Shaping a minibinder to an archaeal Nop domain

The surface covered here belongs to a Nop domain-containing protein from Archaea, and it is mostly helical. A long stretch rich in serine leads into a patch of leucines and isoleucines, with another helix alongside and a proline-rich loop at the edge. The binder is a 64-residue miniprotein with two helices. Nothing was measured in the lab: all structures and effects on binding are a model's predictions.

Target sequence: MPSDSEWSSMVSHASSVNSSSIILEQLEDSIREIATTHVPSLSALLGPVSAAKMISLAGGRERLARMPSGSLQVLGAHAAMFAHRRGAPPPKHGAVLFSMPQVSRSPRWVRGKIARYLAGKASIAVRVDHFDGEPWGKSQIDEINSEIEAIKAKFPKPPKRS

Starting binder: MRRRRRILRRYAAQIERRARRVRRRIRSGDGDDDSKLFALIELLYQVERFEYYAFLQLDAEDDD

Predicted structure:
């Protein structure tokens, strides 16, 4: 049985984690509210938190809208969040698009292809949002998700080793 | 050990202070949406970093 001191330490630590989880949820709700108004198409494509990360890394919606798609593809690659020696499991890559489920959950050999495709679509989406185009709806997102599945289907097996 | 616990407490206090400041800015309606998102994303990264270090402290052996 843990001592009274050990129990007090464990409870104090757990309370700190619970408080940060509540703050995290509230932050994500606030981001969702602002991002879905500010960049509705980009938020529909990437989710509001990822859309907000892209805006933050670019320095604003206008700067993101003027960025070439190749730059969007790698946006965030240099911004590793855990600079500890070996204490952090860093994201597999710092780039926002590579953290998207459509990329990270895909076979390794198609991740670059899917990320490049999403970068092209994200570039269009943020320009639609910035220049007052019609916000993307379900049909645009469904078509994009179908194309991603088509990319996976085209390369079902890893490439041959040399 | 005692040094890492002190660092975590300082970090948590910084996060709480920044969270209060950011919420006041957003509630006041000041600033454009880009600026609000910048502040929220910066705070999100700090909270995620704190949760990671708190998790390590709970399960980790001394790395130093």
């Amino acid at each position: 049985m843990p001592s009274d001191s050990e129990w007090s330490s464990m409870v104090s630590h757990a309370s700190s984690v619970n408080s940060s989880s509540i703050i995290l949820e509230q932050l994500e709700d606030s981001i969702r509210e602002i991002a879905t108004t500010h960049v509705p198409s980009l938020s529909a494509l990437l989710g509001p938190v990822s859309a907000a990360k892209m805006i933050s890394l670019a320095g604003g919606r206008e700067r993101l809208a003027r960025m070439p798609s190749g730059s969007l593809q790698v946006l965030g690659a240099h911004a590793a969040m855990f600079a500890h020696r070996r204490g952090a499991p860093p994201p597999k890559h710092g780039a926002v698009l590579f953290s998207m489920p459509q990329v990270s959950r895909s076979p390794r050999w198609v991740r670059g292809k899917i990320a490049r495709y999403l970068a092209g679509k994200a570039s269009i989406a943020v320009r639609v949002d910035h220049f007052d185009g019609e916000p993307w709806g379900k049909s645009q997102i469904d078509e994009i998700n179908s194309e991603i599945e088509a990319i996976k289907a085209k390369f079902p097996k890893p490439p041959k080793r040399s | 050990m005692r040094r890492r616990r002190r660092i975590l407490r300082r970090y948590a206090a910084q996060i709480e202070r920044r969270a209060r400041r950011v919420r006041r800015r957003i509630r006041s309606g000041d600033g454009d949406d880009d600026s609000k998102l910048f502040a929220l994303i910066e705070l999100l990264y700090q909270v995620e970093r704190f949760e990671y270090y708190a998790f390590l402290q709970l399960d980790a052996e001394d790395d130093d």

At the start, the binder's second helix makes most of the contact. Its L37, L40, I41 and L44 lie across the target's L24, I31, I34, A52 and I55, while its D34 hydrogen-bonds to target H38 and the backbone of target R61. Each variant adds mutations to the incumbent, the best binder so far.

The first variant carries A12L and F55T, and the modelled interaction gets stronger. Neither original residue had a lasting contact. Now L12, on the first helix, rests against target S20, while T55, on the second, grazes target H13. Leucine's longer reach may help engage the first helix, though the mutations are not tested separately. This becomes the incumbent.

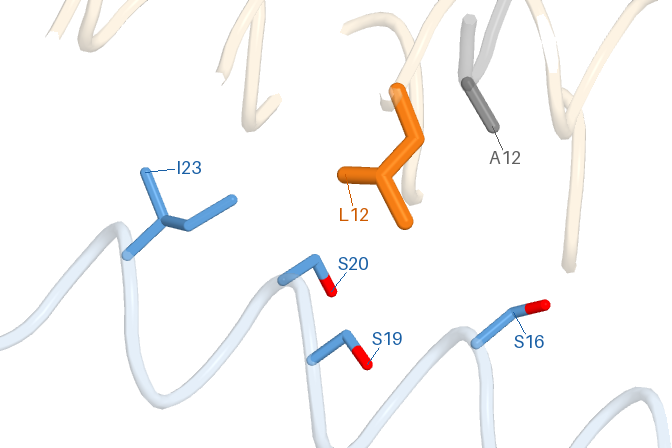
A12L beside target S16, S19, S20 and I23, with the old side chain gray, the new one orange and target residues blue. Only one of the repeated predictions is pictured each time, with dashes for its possible hydrogen bonds; a bond that most other predictions lack is treated as absent in the text.

With R23H, D34M, L37Y and L44M, the modelled interaction is far weaker, and the binder can no longer be placed reliably. Methionine cannot reproduce the side-chain hydrogen bonds of binder D34, and tyrosine may crowd the site between target I31, I34, A52 and I55, but both explanations rest on the old contacts alone.

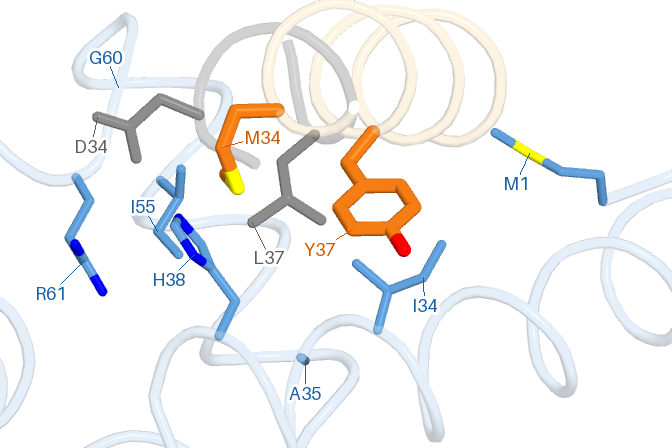
L37Y and D34M near target I34, H38, I55, G60 and R61.

L12Y, L37F and E48I together weaken the modelled interaction sharply. Binder F37 keeps the leucine's neighbors and adds target A35, H38 and V39. Binder Y12 extends to target I23, and position 48 loses a faint contact with target K53. Touching more need not mean fitting better, and the rings may be too bulky. The incumbent stays.

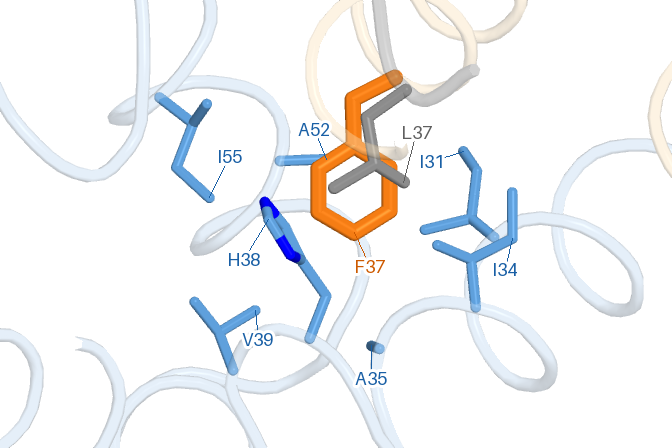
L37F among target I31, I34, A35, H38, V39, A52 and I55.

I41V leaves the modelled interaction about the same. Valine, a carbon smaller, still meets target A52, K53 and S56, which suggests either branched side chain can serve. The incumbent keeps isoleucine.

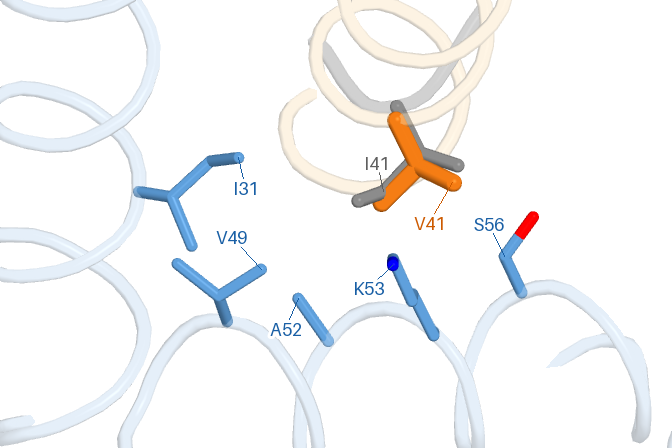
I41V with target I31, V49, A52, K53 and S56.

R5A, near the start of the first helix, makes no real difference to the modelled interaction. Arginine only brushed target S9, and alanine brushes target S9 and H13, so there seems to be little to lose. It is not adopted here.

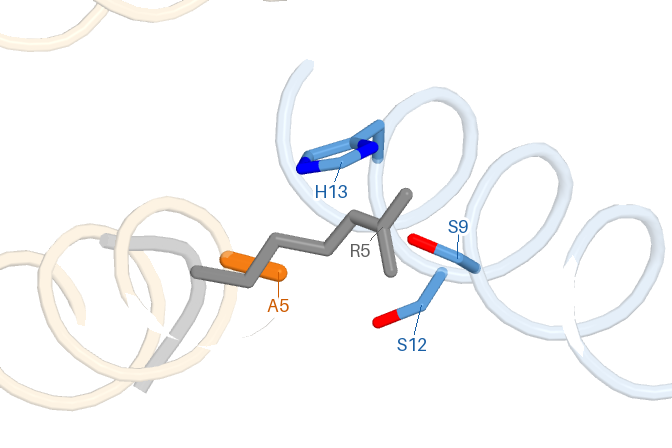
R5A near target S9, S12 and H13.

Next is L43V, and the modelled interaction strengthens. Both side chains lean on target L27 from the second helix. Elsewhere, binder E48 gains a salt bridge with target K53, while binder V47 and E51 lose packing against target S20. The shorter side chain may let the helix settle differently. L43V joins the incumbent.

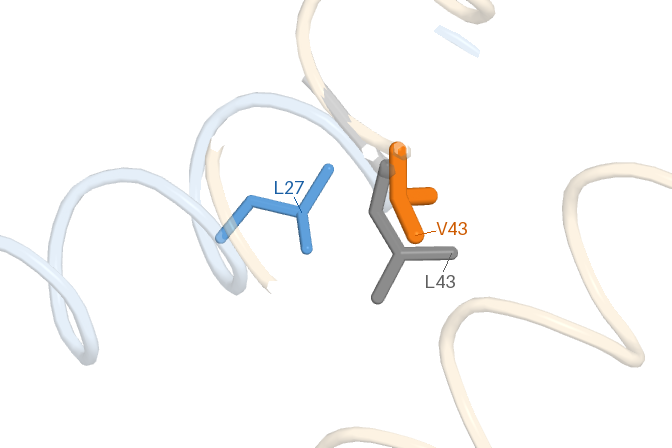
L43V beside target L27.

Combining R5A, L8I and E51H leaves the modelled interaction essentially level. Binder H51 preserves the glutamate's hydrogen bond to target S20 and adds contact with target L24, and binder I8 reaches target H13. However, hydrogen bonds from binder positions 5 and 23 to target S9 and Q26 disappear. Gains and losses may cancel, and the incumbent stands.

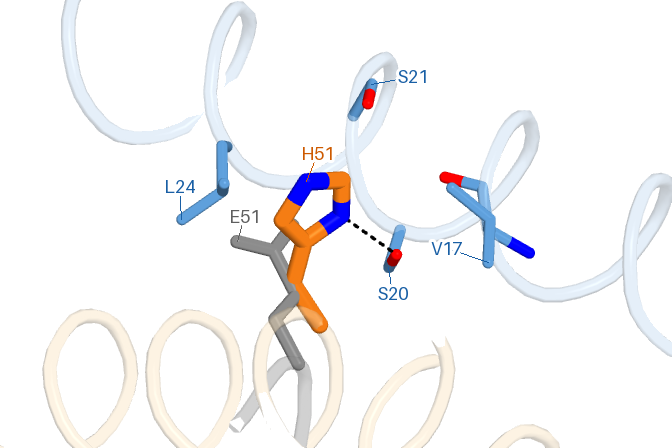
E51H with target V17, S20, S21 and L24.

Under L8I, E16K and R25E, all on the first helix, the modelled interaction gets weaker. The binder shifts: I8 lies along target S9 through S12, K16 hydrogen-bonds to target S19, and the salt bridge from binder E48 to target K53 breaks. Position 25 has no stable contact before or after. The new placement seems to cost more than it gains, and the variant is dropped.

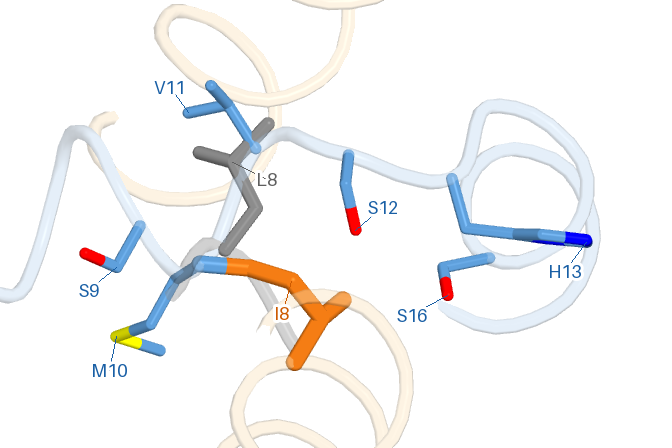
L8I along target S9, M10, V11, S12, H13 and S16.

R5A paired with F38D has little effect on the modelled interaction. Binder F38 covered target I55, S56, G59 and G60, and aspartate trades that for a hydrogen bond to S56. Binder A5 gives up the bond to target S9. An aromatic ring at 38 appears dispensable, though the incumbent retains it.

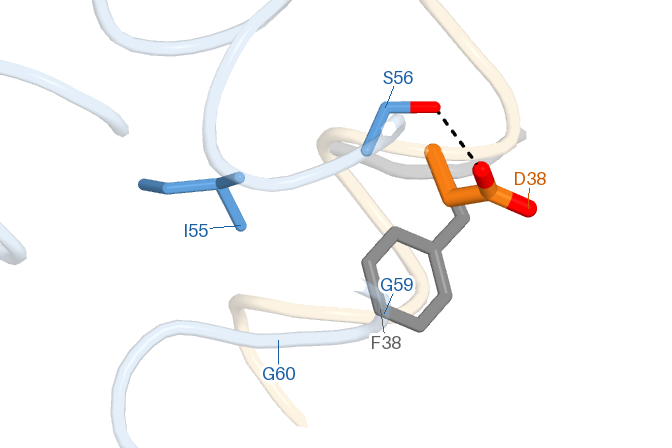
F38D next to target I55, S56, G59 and G60.

D34K, E48N and Y53N make the modelled interaction much weaker, with no trustworthy placement of the binder. In the incumbent, D34 bonds to target H38 and R61, E48 pairs with target K53, and Y53 meets the target loop at G87 and P89. Disturbing these separate footholds at once is a plausible cause, but their shares are unknown.

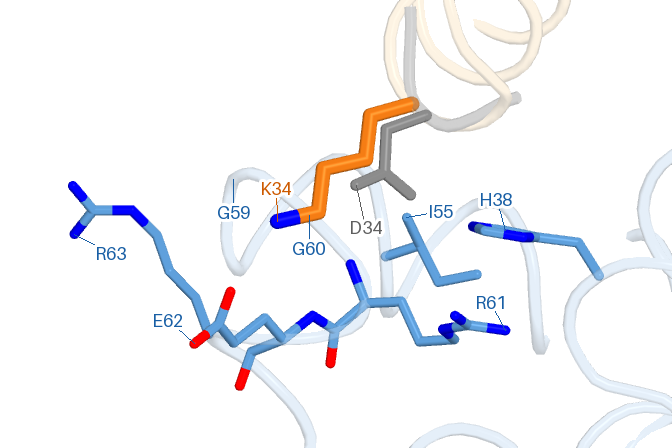
D34K, laid onto the earlier design's pose, near target H38, G60 and R61.

The variant with L12F, L40Q and L44R has a far weaker modelled interaction, and where it would sit is uncertain. Binder L12 lay against target S16 and S20, binder L40 against target S30 and I31, and binder L44 against target L24. Glutamine and arginine are costly to bury, so they probably suit that greasy patch poorly. None of these is kept.

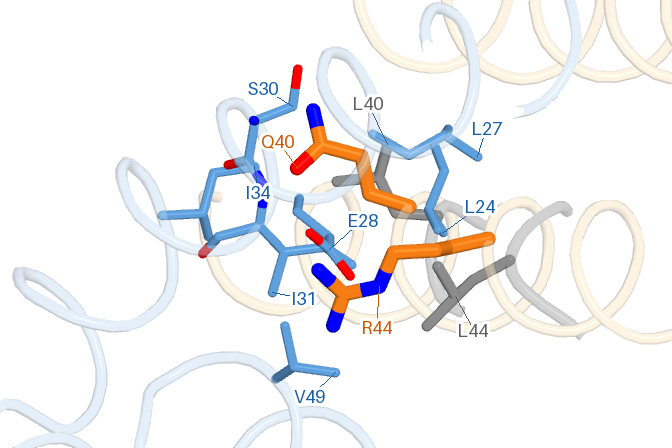
L44R and L40Q, laid onto the earlier design's pose, with target L24, L27, E28, S30 and I31.

With M1S, I26A and E51H, the modelled interaction grows stronger. Binder H51 keeps the hydrogen bond to target S20 and sets its ring against target V17 and L24. Binder A26 largely withdraws from target I34, and position 1 remains free. Histidine looks suited to this mix of polar and greasy neighbors, but it brought no net gain alongside R5A and L8I, so it cannot take sole credit. All three mutations are carried forward.

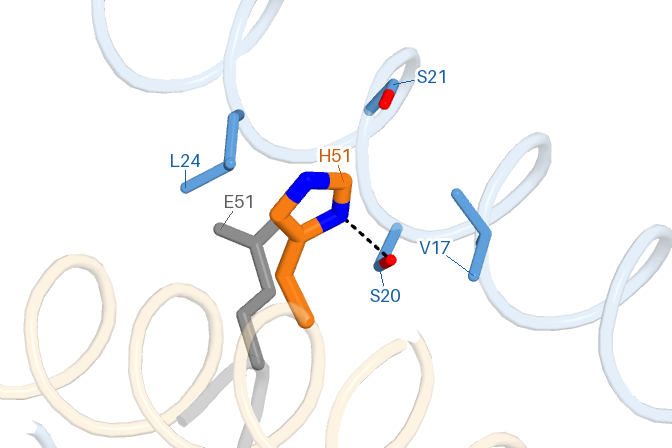
E51H amid target V17, S20, S21 and L24.

After R5L, E16F, D34S and D62T, the modelled interaction is much as before. Binder S34 makes the same hydrogen bonds as aspartate, to target H38 and the R61 backbone, suggesting that bonding matters more than charge here. Binder L5, F16 and T62 stay by target S9, I23 and M10, respectively. The incumbent is unchanged.

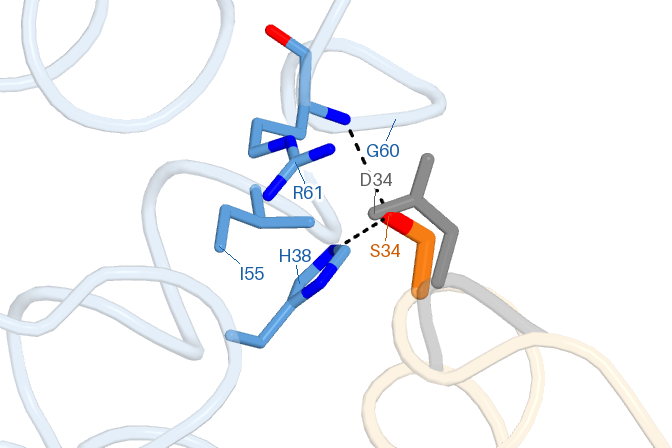
D34S with target H38, I55, G60 and R61.

R2M, R4V, R5A and D62M strengthen the modelled interaction. Binder M2 settles against target S8 and S9, where arginine had no regular contact, and the backbone of binder S1 hydrogen-bonds to target S9. Binder V4, A5 and M62 make only glancing contacts. A less charged tip may lie more easily on these serines, although R5A alone made no difference earlier. This is the new incumbent.

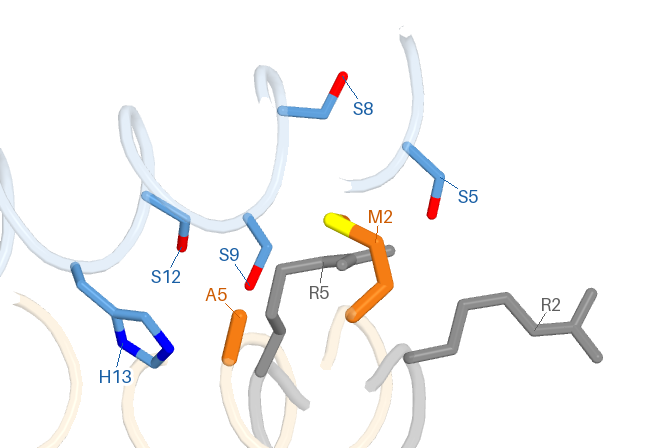
R5A and R2M beside target S5, S8, S9, S12 and H13.

Introducing A5E, L40Y, R49G and A54P weakens the modelled interaction greatly. Binder Y40 spreads beyond target S30 and I31 to L27 and I34, and binder E5 meets target S12. Meanwhile, binder G49 nearly loses target P89, and binder M2 comes away from the serines. Glycine and proline tend to destabilize helices, and tyrosine may be too large, so several causes are possible. The variant is set aside.

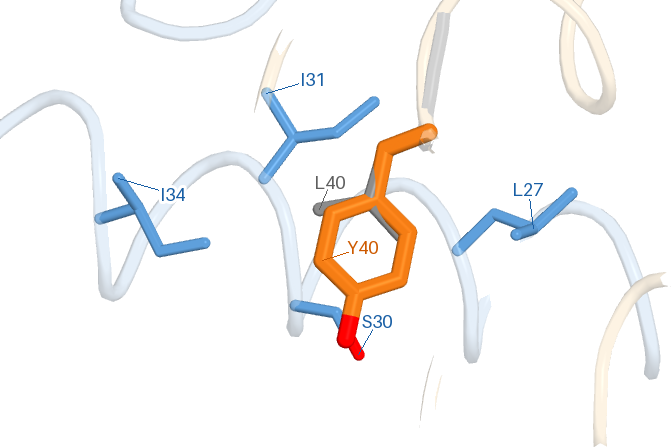
L40Y against target L27, S30, I31 and I34.

R23K holds the modelled interaction roughly steady. Like arginine, lysine runs along target Q26 and L27 and hydrogen-bonds to Q26, though the bond to target S30 goes. Either long, positive side chain seems adequate, and arginine stays.

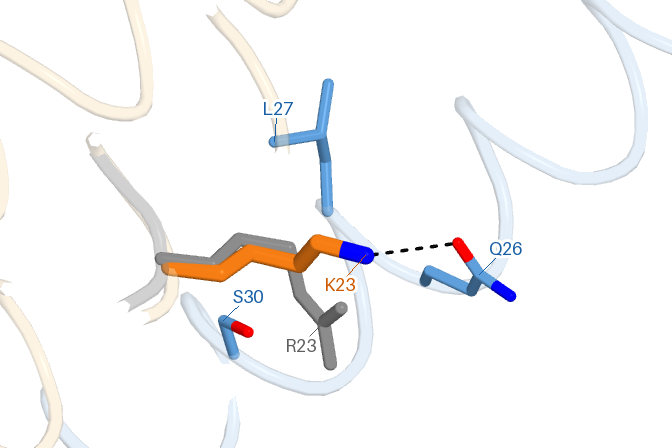
R23K with target Q26, L27 and S30.

For M2E and T55A, the modelled interaction is about unchanged. Binder E2 swaps methionine's contacts for packing against target S5 and a backbone hydrogen bond to target S9, while position 55 still skims target V17. Methionine itself is apparently not required, but neither mutation is adopted.

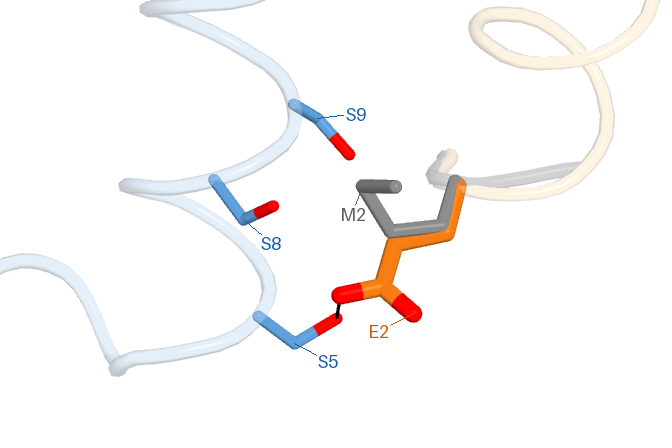
M2E near target S5, S8 and S9.

R23T, Y52F and L58D leave the modelled interaction far weaker. Binder T23 loses arginine's hydrogen bonds to target Q26 and S30, and binder D58 abandons leucine's seat on target M10, H13 and A14. Binder F52 still meets target P90 and adds P89, so the other two mutations are likelier causes. The incumbent remains.

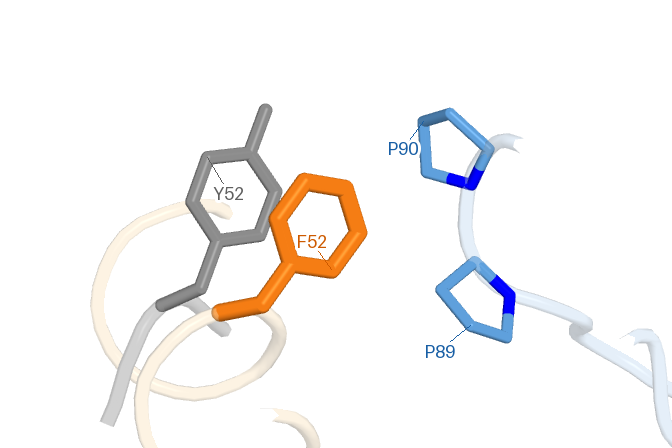
Y52F beside target P89 and P90.

With R18E and Y52D, the modelled interaction shows no appreciable change. Binder position 18 has no lasting contact either way. Binder D52 exchanges tyrosine's contact with target P90 for a salt bridge to target K92, perhaps an even trade. Neither is carried forward.

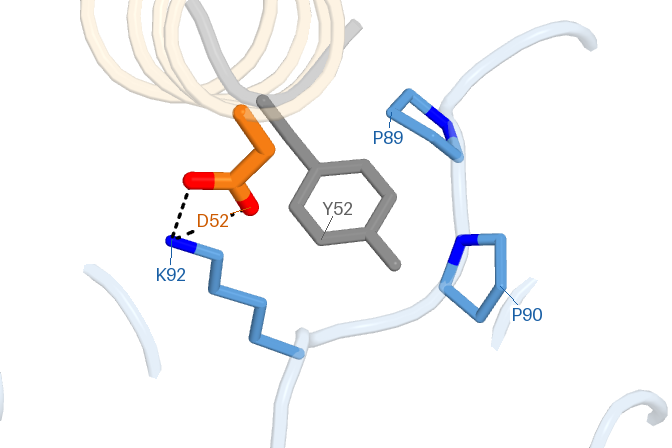
Y52D with target P89, P90 and K92.

The best design overall carries M1S, R2M, R4V, R5A, A12L, I26A, L43V, E51H, F55T and D62M. Its modelled interaction is far stronger than the starting binder's, and its interface is predicted with confidence.

Final binder: SMRVARILRRYLAQIERRARRVRRRARSGDGDDDSKLFALIEVLYQVERFHYYATLQLDAEMDD

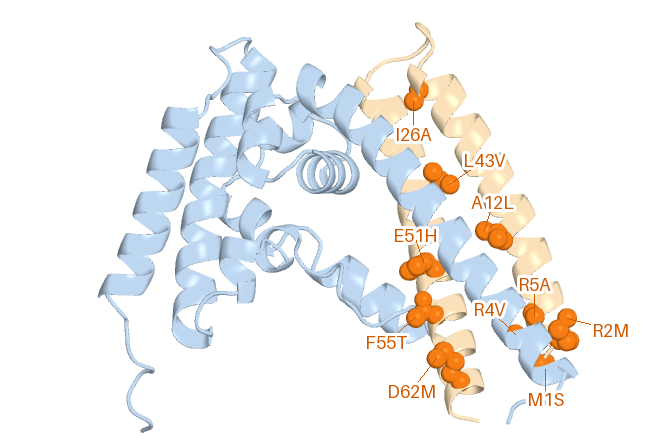
The final complex, with the target pale blue, the binder pale orange and side chains that differ from the start as orange spheres.

The predictions favor a binder whose second helix lays aliphatic side chains over the target's L24, L27, I31, I34, A52 and I55. That means leucine at binder positions 37, 40 and 44, isoleucine or valine at 41, and valine at 43, the only gain traced to a single mutation. Around this core, they favor a small hydrogen-bonding residue at 34 for target H38 and R61, arginine or lysine at 23 for target Q26, and leucine at 58 for target M10, H13 and A14. Leucine at 12, histidine at 51 and an N-terminal tip with fewer arginines each belong to a combination that improves predicted binding. Binder positions 38 and 52 appear to tolerate aspartate, which finds a polar partner at each.

The predictions disfavor variants with aromatic rings at binder positions 12, 37 or 40, polar or charged residues at 40 and 44, methionine or lysine at 34, aspartate at 58, a replacement for E48, or glycine and proline within the second helix. Each of those came with other mutations, so they are cautions inferred from combinations.